The target is thioredoxin from Pecentumvirus: MHSVEVVNKEQLADIVSQDKVVLKFYKDNCSPCKIVGMSIEEASSNIKEDITIANVKLETLGEEAFFDFGIKGTPTLLLVEKGIEKKRHSGFISPDDFQEFVK

The starting antibody Fv, numbered sequentially along each chain: VH: QVQLQQSGPRLVRPSQTLSLTCAISGDSIDAFENLWSWIRQSPSRGLEWLGRTLVLTKPFNDYAVSVKSRITVNPDTSRNQFTLQLNSVTPEDTALYYCARETFDENDGDGEYFEYWGQGTLVTVSS VL: QSALTQPASVSGSPGQSITISCTGTSSDGGRYSSVNWYQQHPDKAPKVLLYENNKRLSGVSSRFSGSKSGNTASLTISGLQAEDQADYHCSSEDKNTYTVFGGGTKLTVL

Folding the sequences together gives this model.
Amino acid sequence: MHSVEVVNKEQLADIVSQDKVVLKFYKDNCSPCKIVGMSIEEASSNIKEDITIANVKLETLGEEAFFDFGIKGTPTLLLVEKGIEKKRHSGFISPDDFQEFVK
Amino acid sequence: QVQLQQSGPRLVRPSQTLSLTCAISGDSIDAFENLWSWIRQSPSRGLEWLGRTLVLTKPFNDYAVSVKSRITVNPDTSRNQFTLQLNSVTPEDTALYYCARETFDENDGDGEYFEYWGQGTLVTVSS
Amino acid sequence: QSALTQPASVSGSPGQSITISCTGTSSDGGRYSSVNWYQQHPDKAPKVLLYENNKRLSGVSSRFSGSKSGNTASLTISGLQAEDQADYHCSSEDKNTYTVFGGGTKLTVL
Repeated sequence: MHSVEVVNKEQLADIVSQDKVVLKFYKDNCSPCKIVGMSIEEASSNIKEDITIANVKLETLGEEAFFDFGIKGTPTLLLVEKGIEKKRHSGFISPDDFQEFVK
Repeated sequence: QVQLQQSGPRLVRPSQTLSLTCAISGDSIDAFENLWSWIRQSPSRGLEWLGRTLVLTKPFNDYAVSVKSRITVNPDTSRNQFTLQLNSVTPEDTALYYCARETFDENDGDGEYFEYWGQGTLVTVSS
Repeated sequence: QSALTQPASVSGSPGQSITISCTGTSSDGGRYSSVNWYQQHPDKAPKVLLYENNKRLSGVSSRFSGSKSGNTASLTISGLQAEDQADYHCSSEDKNTYTVFGGGTKLTVL
């Protein structure tokens, strides 16, 4: 797994079109956002597939971008395959549940 | 039902170490979603968050800047408890000390708050 | 010297509505930050009423409501009752995700 910080809507559109990506919607001043990052890092030792984690920050992309994806709170994870949302998870996630999430 | 039970001395001399223990029942200290904090309260400063521990594969601790050089929070998974150690205390460390569990809202994303509190321990730092 | 500023005291009569403010900075308790509200009666630990600005915990009366505009969160208590006389604390997170508390507000019910 590798991560990228999304800096604009154009980059986000390109990333969403990939074969398999996890979008992580997050913000500053958010303890559960920090903990989800730790869960993903801990889960990475058990995930052999090289999955892109795209970090989408509220302060950078704005409320409109979050609304367009139906994001109601942070953190929110979306599993997206070839532009199609397959799964979503809001809030705290354990390392084991993240492993199931990306299957 | 989660309960937090505090213990420790109530009088500490200046320059010594303040040590408090928080015993947990009805929950596990190493449950991944649980953050365990120490918070104190005094008339001059109100409520003041001191630090927290999260039990992962690697222990993770966060400490308030104001006490970072003097504080240690230690989990003890075998006893299902965690401790506060505050070194080199002065009379300004006199306060009512609480342990607390930070609760996350599993369904709504970024909801986090202190739902469970210990009974409080009034610690006086005096000669 | 809290990063979150609350009035030291407010008062109201039974049946009235009152509002307690909690003003942060751009970095602490700012536009996108979540604010929690705690009620504390004498000799008791704080009890959380609201989280994420306006979400009530189960069992909290609908008389308690919250809002946030920019850096300022507000707790509103409608239909004020004698039992509402307590200290009220707001809290949020700073840039390090560390909890910060407001200075507290003493509510007196006249």

All structures and binding changes here are computed predictions rather than measurements.

## Candidate 1

Mutating heavy-chain leucine 56 to glycine, heavy-chain glutamate 102 to serine and light-chain threonine 97 to serine sharply diminishes predicted affinity versus the starting design. Previously, Leu56 rests against target Met38, and Thr97 against target Cys30, Ser31 and Lys34. Smaller side chains may forfeit that packing, but no reliable structure emerges to confirm it.

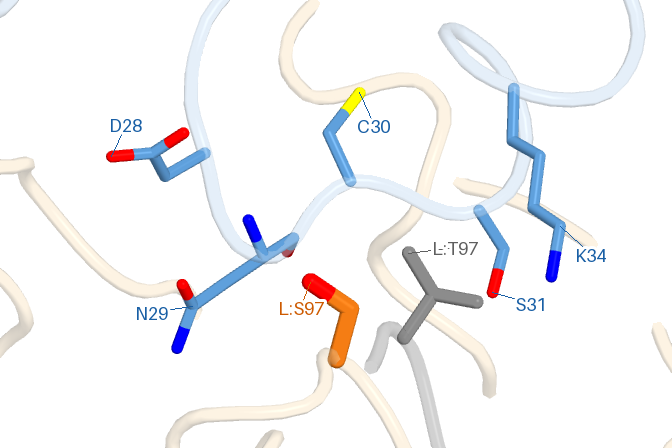
Light-chain threonine 97 (gray) to serine (orange), overlaid on the earlier pose, with target Cys30, Ser31 and Lys34 (blue). Only one of the repeated predictions is pictured each time, with dashes for its possible hydrogen bonds; a bond that most other predictions lack is treated as absent in the text.

## Candidate 2

With heavy-chain phenylalanine 60 to histidine, heavy-chain phenylalanine 104 to tyrosine and light-chain glutamate 93 to tyrosine, modelled binding appears diminished. His60 gains a hydrogen bond to target Glu42 and Tyr104 keeps its packing, but Tyr93 loses glutamate's hydrogen bonds to target Ser31, possibly the greater cost.

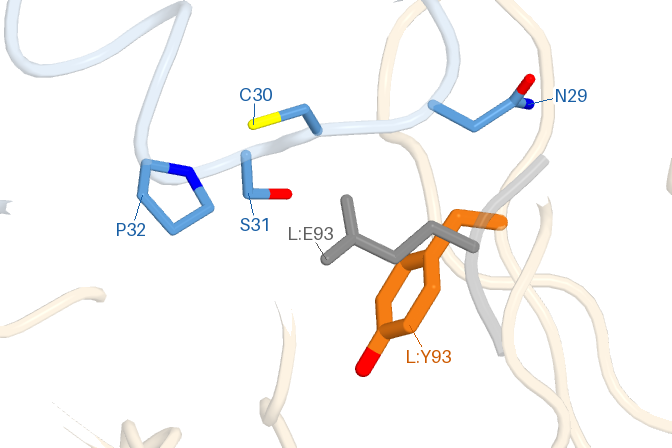
Light-chain glutamate 93 to tyrosine, with target Asn29 and Ser31.

## Candidate 3

With heavy-chain glycine 109 to proline, heavy-chain aspartate 110 to asparagine and light-chain glutamate 93 to proline in place, the antibody is expected to bind far worse. Pro109 adds packing, but neutral Asn110 loses the salt bridge to target Lys27, and Pro93 the hydrogen bonds to target Ser31.

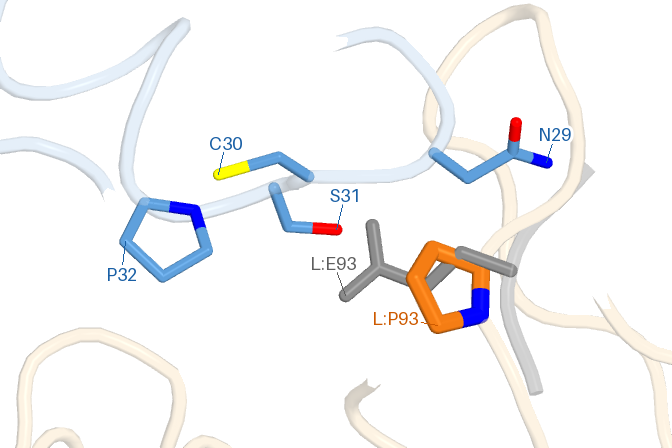
Light-chain glutamate 93 to proline, with target Asn29 and Ser31.

## Candidate 4

For heavy-chain glycine 109 to proline, light-chain serine 34 to tyrosine and light-chain threonine 97 to glycine, the prediction is weakened binding. Pro109 meets target Ser90 and Gly91, while Tyr34 adds little. Lacking a side chain, Gly97 gives up threonine's fit against target Cys30, Ser31 and Lys34, a plausible cause.

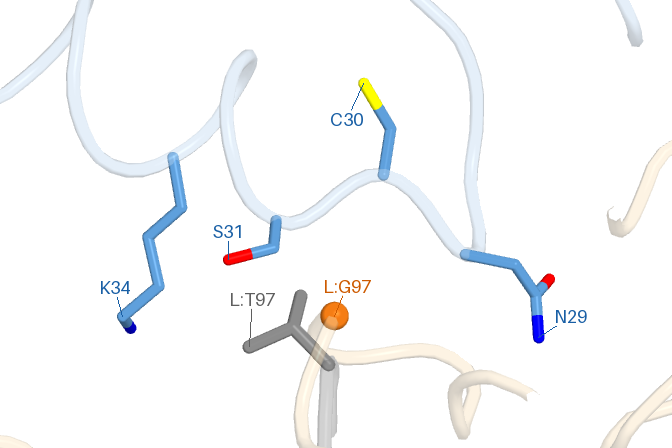
Light-chain threonine 97 to glycine, with target Cys30, Ser31 and Lys34.

## Candidate 5

The antibody with heavy-chain leucine 54 to isoleucine, light-chain serine 33 to threonine and light-chain aspartate 94 to asparagine is predicted to bind less avidly than the running best. The mutated positions keep their main contacts, so the cost may be indirect: light-chain Arg31 loses its salt bridge to target Glu63, and light-chain Ser27 its hydrogen bond to target Asn29.

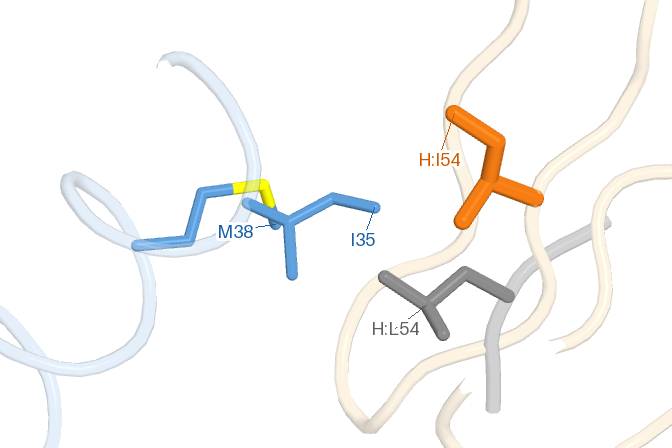
Heavy-chain leucine 54 to isoleucine, with target Ile35 and Met38.

## Candidate 6

After heavy-chain mutations of aspartate 30 to asparagine, leucine 56 to glycine and phenylalanine 104 to leucine, computed affinity falls steeply. Leu56 and Phe104 originally cover target Met38, Pro32 and Phe92. Shrinking both probably buries less hydrophobic surface, though the new structure is too uncertain to tell.

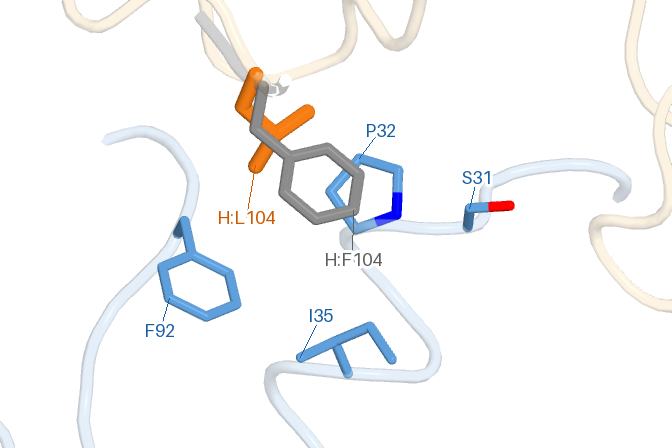
Heavy-chain phenylalanine 104 to leucine, overlaid on the earlier pose, with target Pro32 and Phe92.

## Candidate 7

In the presence of heavy-chain glutamate 33 to asparagine, heavy-chain glycine 109 to proline and light-chain serine 34 to tyrosine, predicted binding declines. Asn33 still touches target Phe92, and Pro109 meets target Gly91. Losses elsewhere may matter more: heavy-chain Phe32 leaves target Ile35 and Pro95, and heavy-chain Leu56 leaves target Met38.

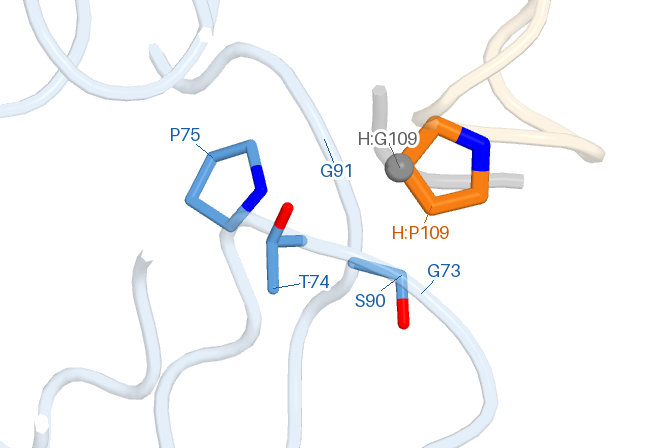
Heavy-chain glycine 109 to proline, with target Thr74 and Gly91.

## Candidate 8

Carrying heavy-chain leucine 56 to valine, heavy-chain phenylalanine 60 to aspartate and light-chain serine 27 to proline, the antibody is expected to bind much worse. Shorter Val56 no longer reaches target Met38, and Pro27 loses the backbone hydrogen bond to target Asn29. Asp60's new salt bridge to target Lys34 apparently cannot compensate.

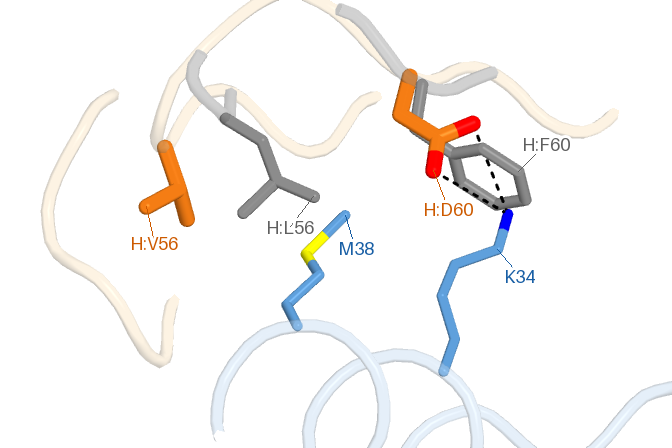
Heavy-chain phenylalanine 60 to aspartate and leucine 56 to valine, with target Lys34 and Met38 and the old binder overlaid on the new pose.

## Candidate 9

For heavy-chain mutations of leucine 54 to tyrosine, aspartate 105 to serine and aspartate 108 to glutamate, the prediction is improved binding, making this the running best. Leu54 touches only target Ile35, whereas the larger aromatic ring also covers target Met38. Glu108 reaches target Lys72 and forms a backbone hydrogen bond with target Gly73; Ser105 has no stable partner. Together, these gains seem to outweigh lost hydrogen bonds to target Ser31 and Glu63.

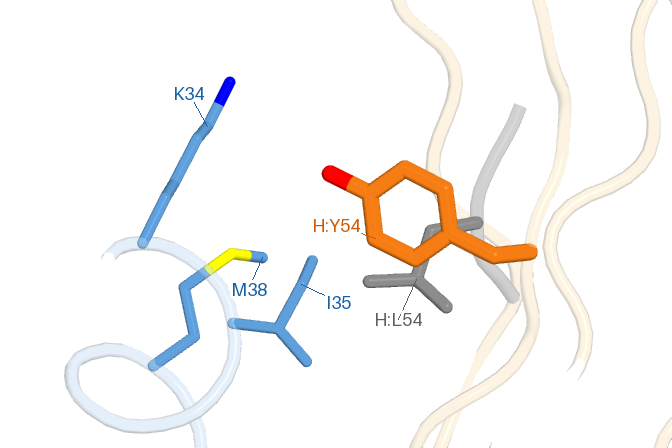
Heavy-chain leucine 54 to tyrosine, with target Ile35 and Met38.

## Candidate 10

Adding heavy-chain mutations of glutamate 33 to asparagine, asparagine 107 to threonine and glycine 109 to proline is predicted to tighten binding, and all three carry forward. Pro109 settles against target Gly73, Thr74 and Ser90, Thr107 grazes that serine, and Asn33 stays on target Phe92. Heavy-chain Ser105 and Glu106 gain backbone hydrogen bonds to target Phe92 and His89, though heavy-chain Glu108 and Asp110 lose packing.

Proline may stiffen the loop in a useful shape. Yet both Pro109 and Asn33 appear in earlier losing candidates, so any benefit probably depends on the accompanying mutations.

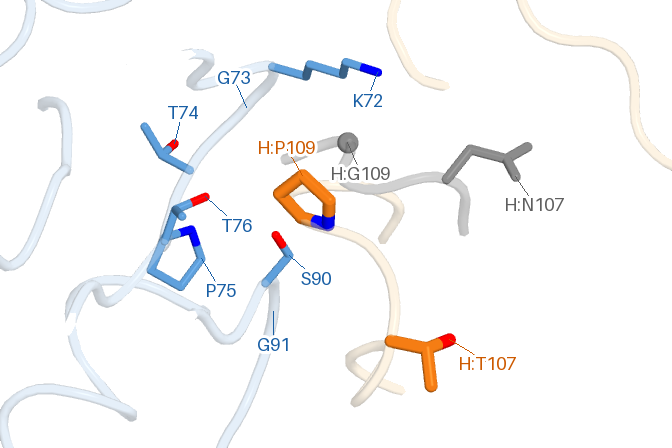
Heavy-chain glycine 109 to proline and asparagine 107 to threonine, with target Gly73, Thr74 and Ser90.

## Candidate 11

Mutating heavy-chain aspartate 110 to asparagine, light-chain lysine 95 to serine and light-chain threonine 99 to isoleucine puts computed affinity far below the running best. None holds the target firmly before or after, so their contacts do not explain the drop. Elsewhere, heavy-chain Ser105 loses its backbone bond to target Phe92.

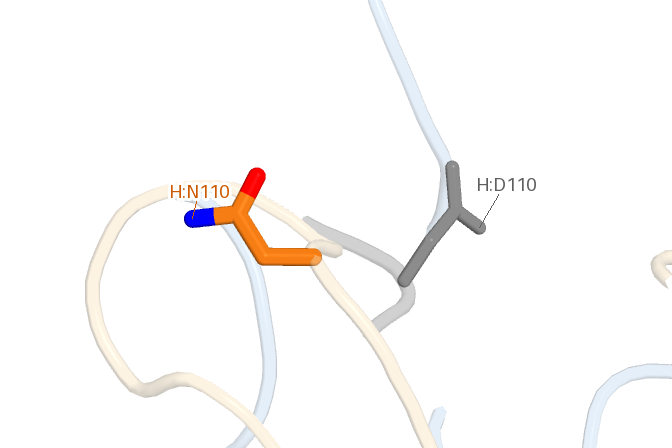
Heavy-chain aspartate 110 to asparagine, with the old binder overlaid on the new pose and no target residue nearby.

## Candidate 12

With heavy-chain glutamate 106 to serine, light-chain aspartate 28 to asparagine and light-chain glycine 29 to leucine, modelled binding appears weaker. Ser106 keeps the bond to target His89 and removes a likely repulsion with target Asp97. However, both light-chain positions lose their faint contact with target Asn29, the antibody shifts, and heavy-chain Leu56 leaves target Met38.

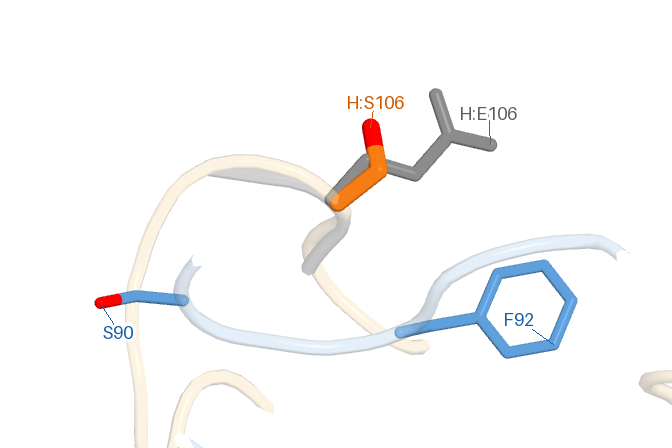
Heavy-chain glutamate 106 to serine, with target Ser90 and Phe92.

## Candidate 13

With heavy-chain mutations of serine 105 to tryptophan, glutamate 108 to threonine and aspartate 110 to glutamine in place, expected binding is far worse. The loop loses its backbone bonds to target Phe92 and His89, and heavy-chain Pro109 leaves target Gly73 and Thr74. Tryptophan's bulk or the missing aspartate could be distorting it.

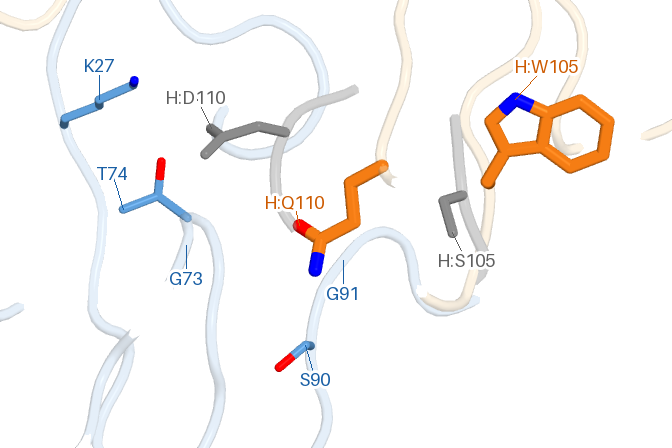
Heavy-chain serine 105 to tryptophan and aspartate 110 to glutamine, with target Thr74 and Gly91.

## Candidate 14

For heavy-chain leucine 56 to glycine, heavy-chain phenylalanine 104 to leucine and light-chain lysine 95 to serine, the prediction is greatly weakened binding. Gly56 surrenders target Ile35, Met38 and Phe92, Leu104 loses target Ser31 and Ile35, and the antibody shifts. Ser95's new backbone bond to target Asn29 seems a poor exchange for so much packing.

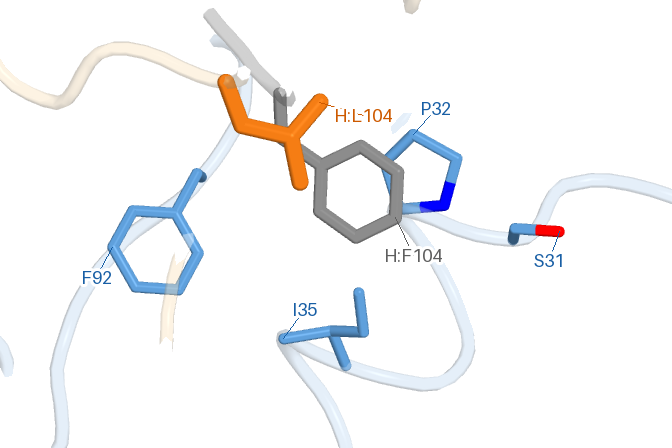
Heavy-chain phenylalanine 104 to leucine, with target Pro32, Ile35 and Phe92.

## Candidate 15

The antibody with heavy-chain mutations of tyrosine 54 to phenylalanine, leucine 56 to glycine and glutamate 108 to serine is predicted to bind far less avidly. Phe54 and Ser108 preserve their predecessors' contacts, which makes the hydrophobic packing lost at position 56 the likeliest cause.

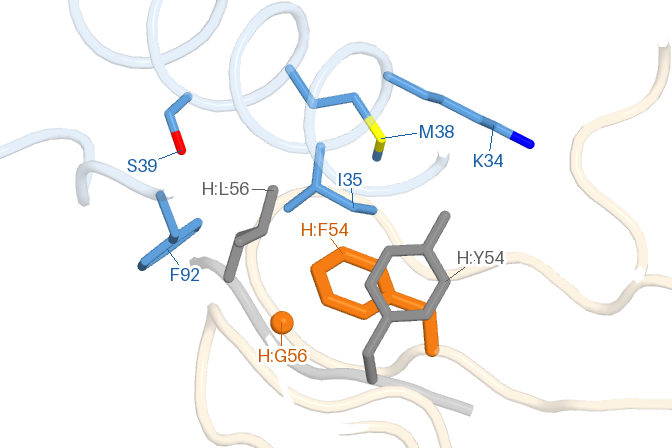
Heavy-chain tyrosine 54 to phenylalanine and leucine 56 to glycine, with target Ile35, Met38 and Phe92.

## What the predictions favor

Candidate 10, which includes candidate 9's mutations, is best overall, with predicted binding far better than the start: VH: QVQLQQSGPRLVRPSQTLSLTCAISGDSIDAFNNLWSWIRQSPSRGLEWLGRTYVLTKPFNDYAVSVKSRITVNPDTSRNQFTLQLNSVTPEDTALYYCARETFSETEPDGEYFEYWGQGTLVTVSS VL: QSALTQPASVSGSPGQSITISCTGTSSDGGRYSSVNWYQQHPDKAPKVLLYENNKRLSGVSSRFSGSKSGNTASLTISGLQAEDQADYHCSSEDKNTYTVFGGGTKLTVL

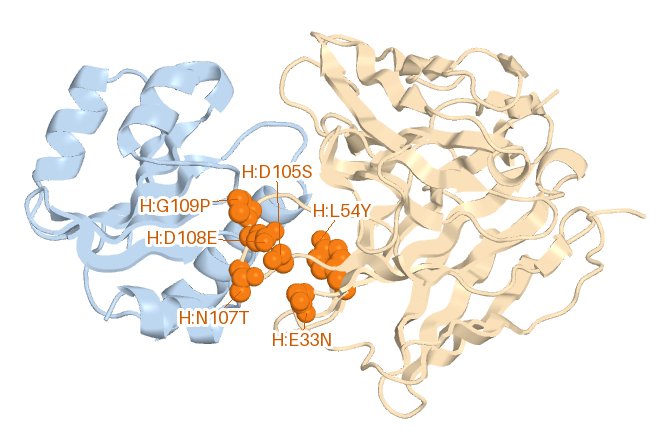
The final complex, with the target pale blue, the antibody pale orange and mutated side chains as orange spheres.

Because mutations always come in groups here, individual preferences are inferences. The predictions favor large hydrophobic or aromatic side chains over target Pro32, Ile35, Met38 and Phe92, supplied by heavy-chain Tyr54, Leu56, Phe60 and Phe104. They also favor a heavy-chain loop with small Ser105, rigid Pro109 and retained Asp110, whose backbone bonds to target His89 and Phe92.

Polar partners suit the rest: light-chain Ser27, Glu93 and Thr97 around target Asn29 and Ser31, and heavy-chain Thr57 at target Glu42. Opposite charges pair heavy-chain Asp62 with target Lys34, and light-chain Arg31 with target Glu63, where light-chain Tyr32 adds aromatic packing.

The predictions disfavor shrinking heavy-chain Leu56 or Phe104, trimming light-chain Thr97, and replacing light-chain Glu93 or heavy-chain Asp110, even when that aspartate makes no lasting contact with the target.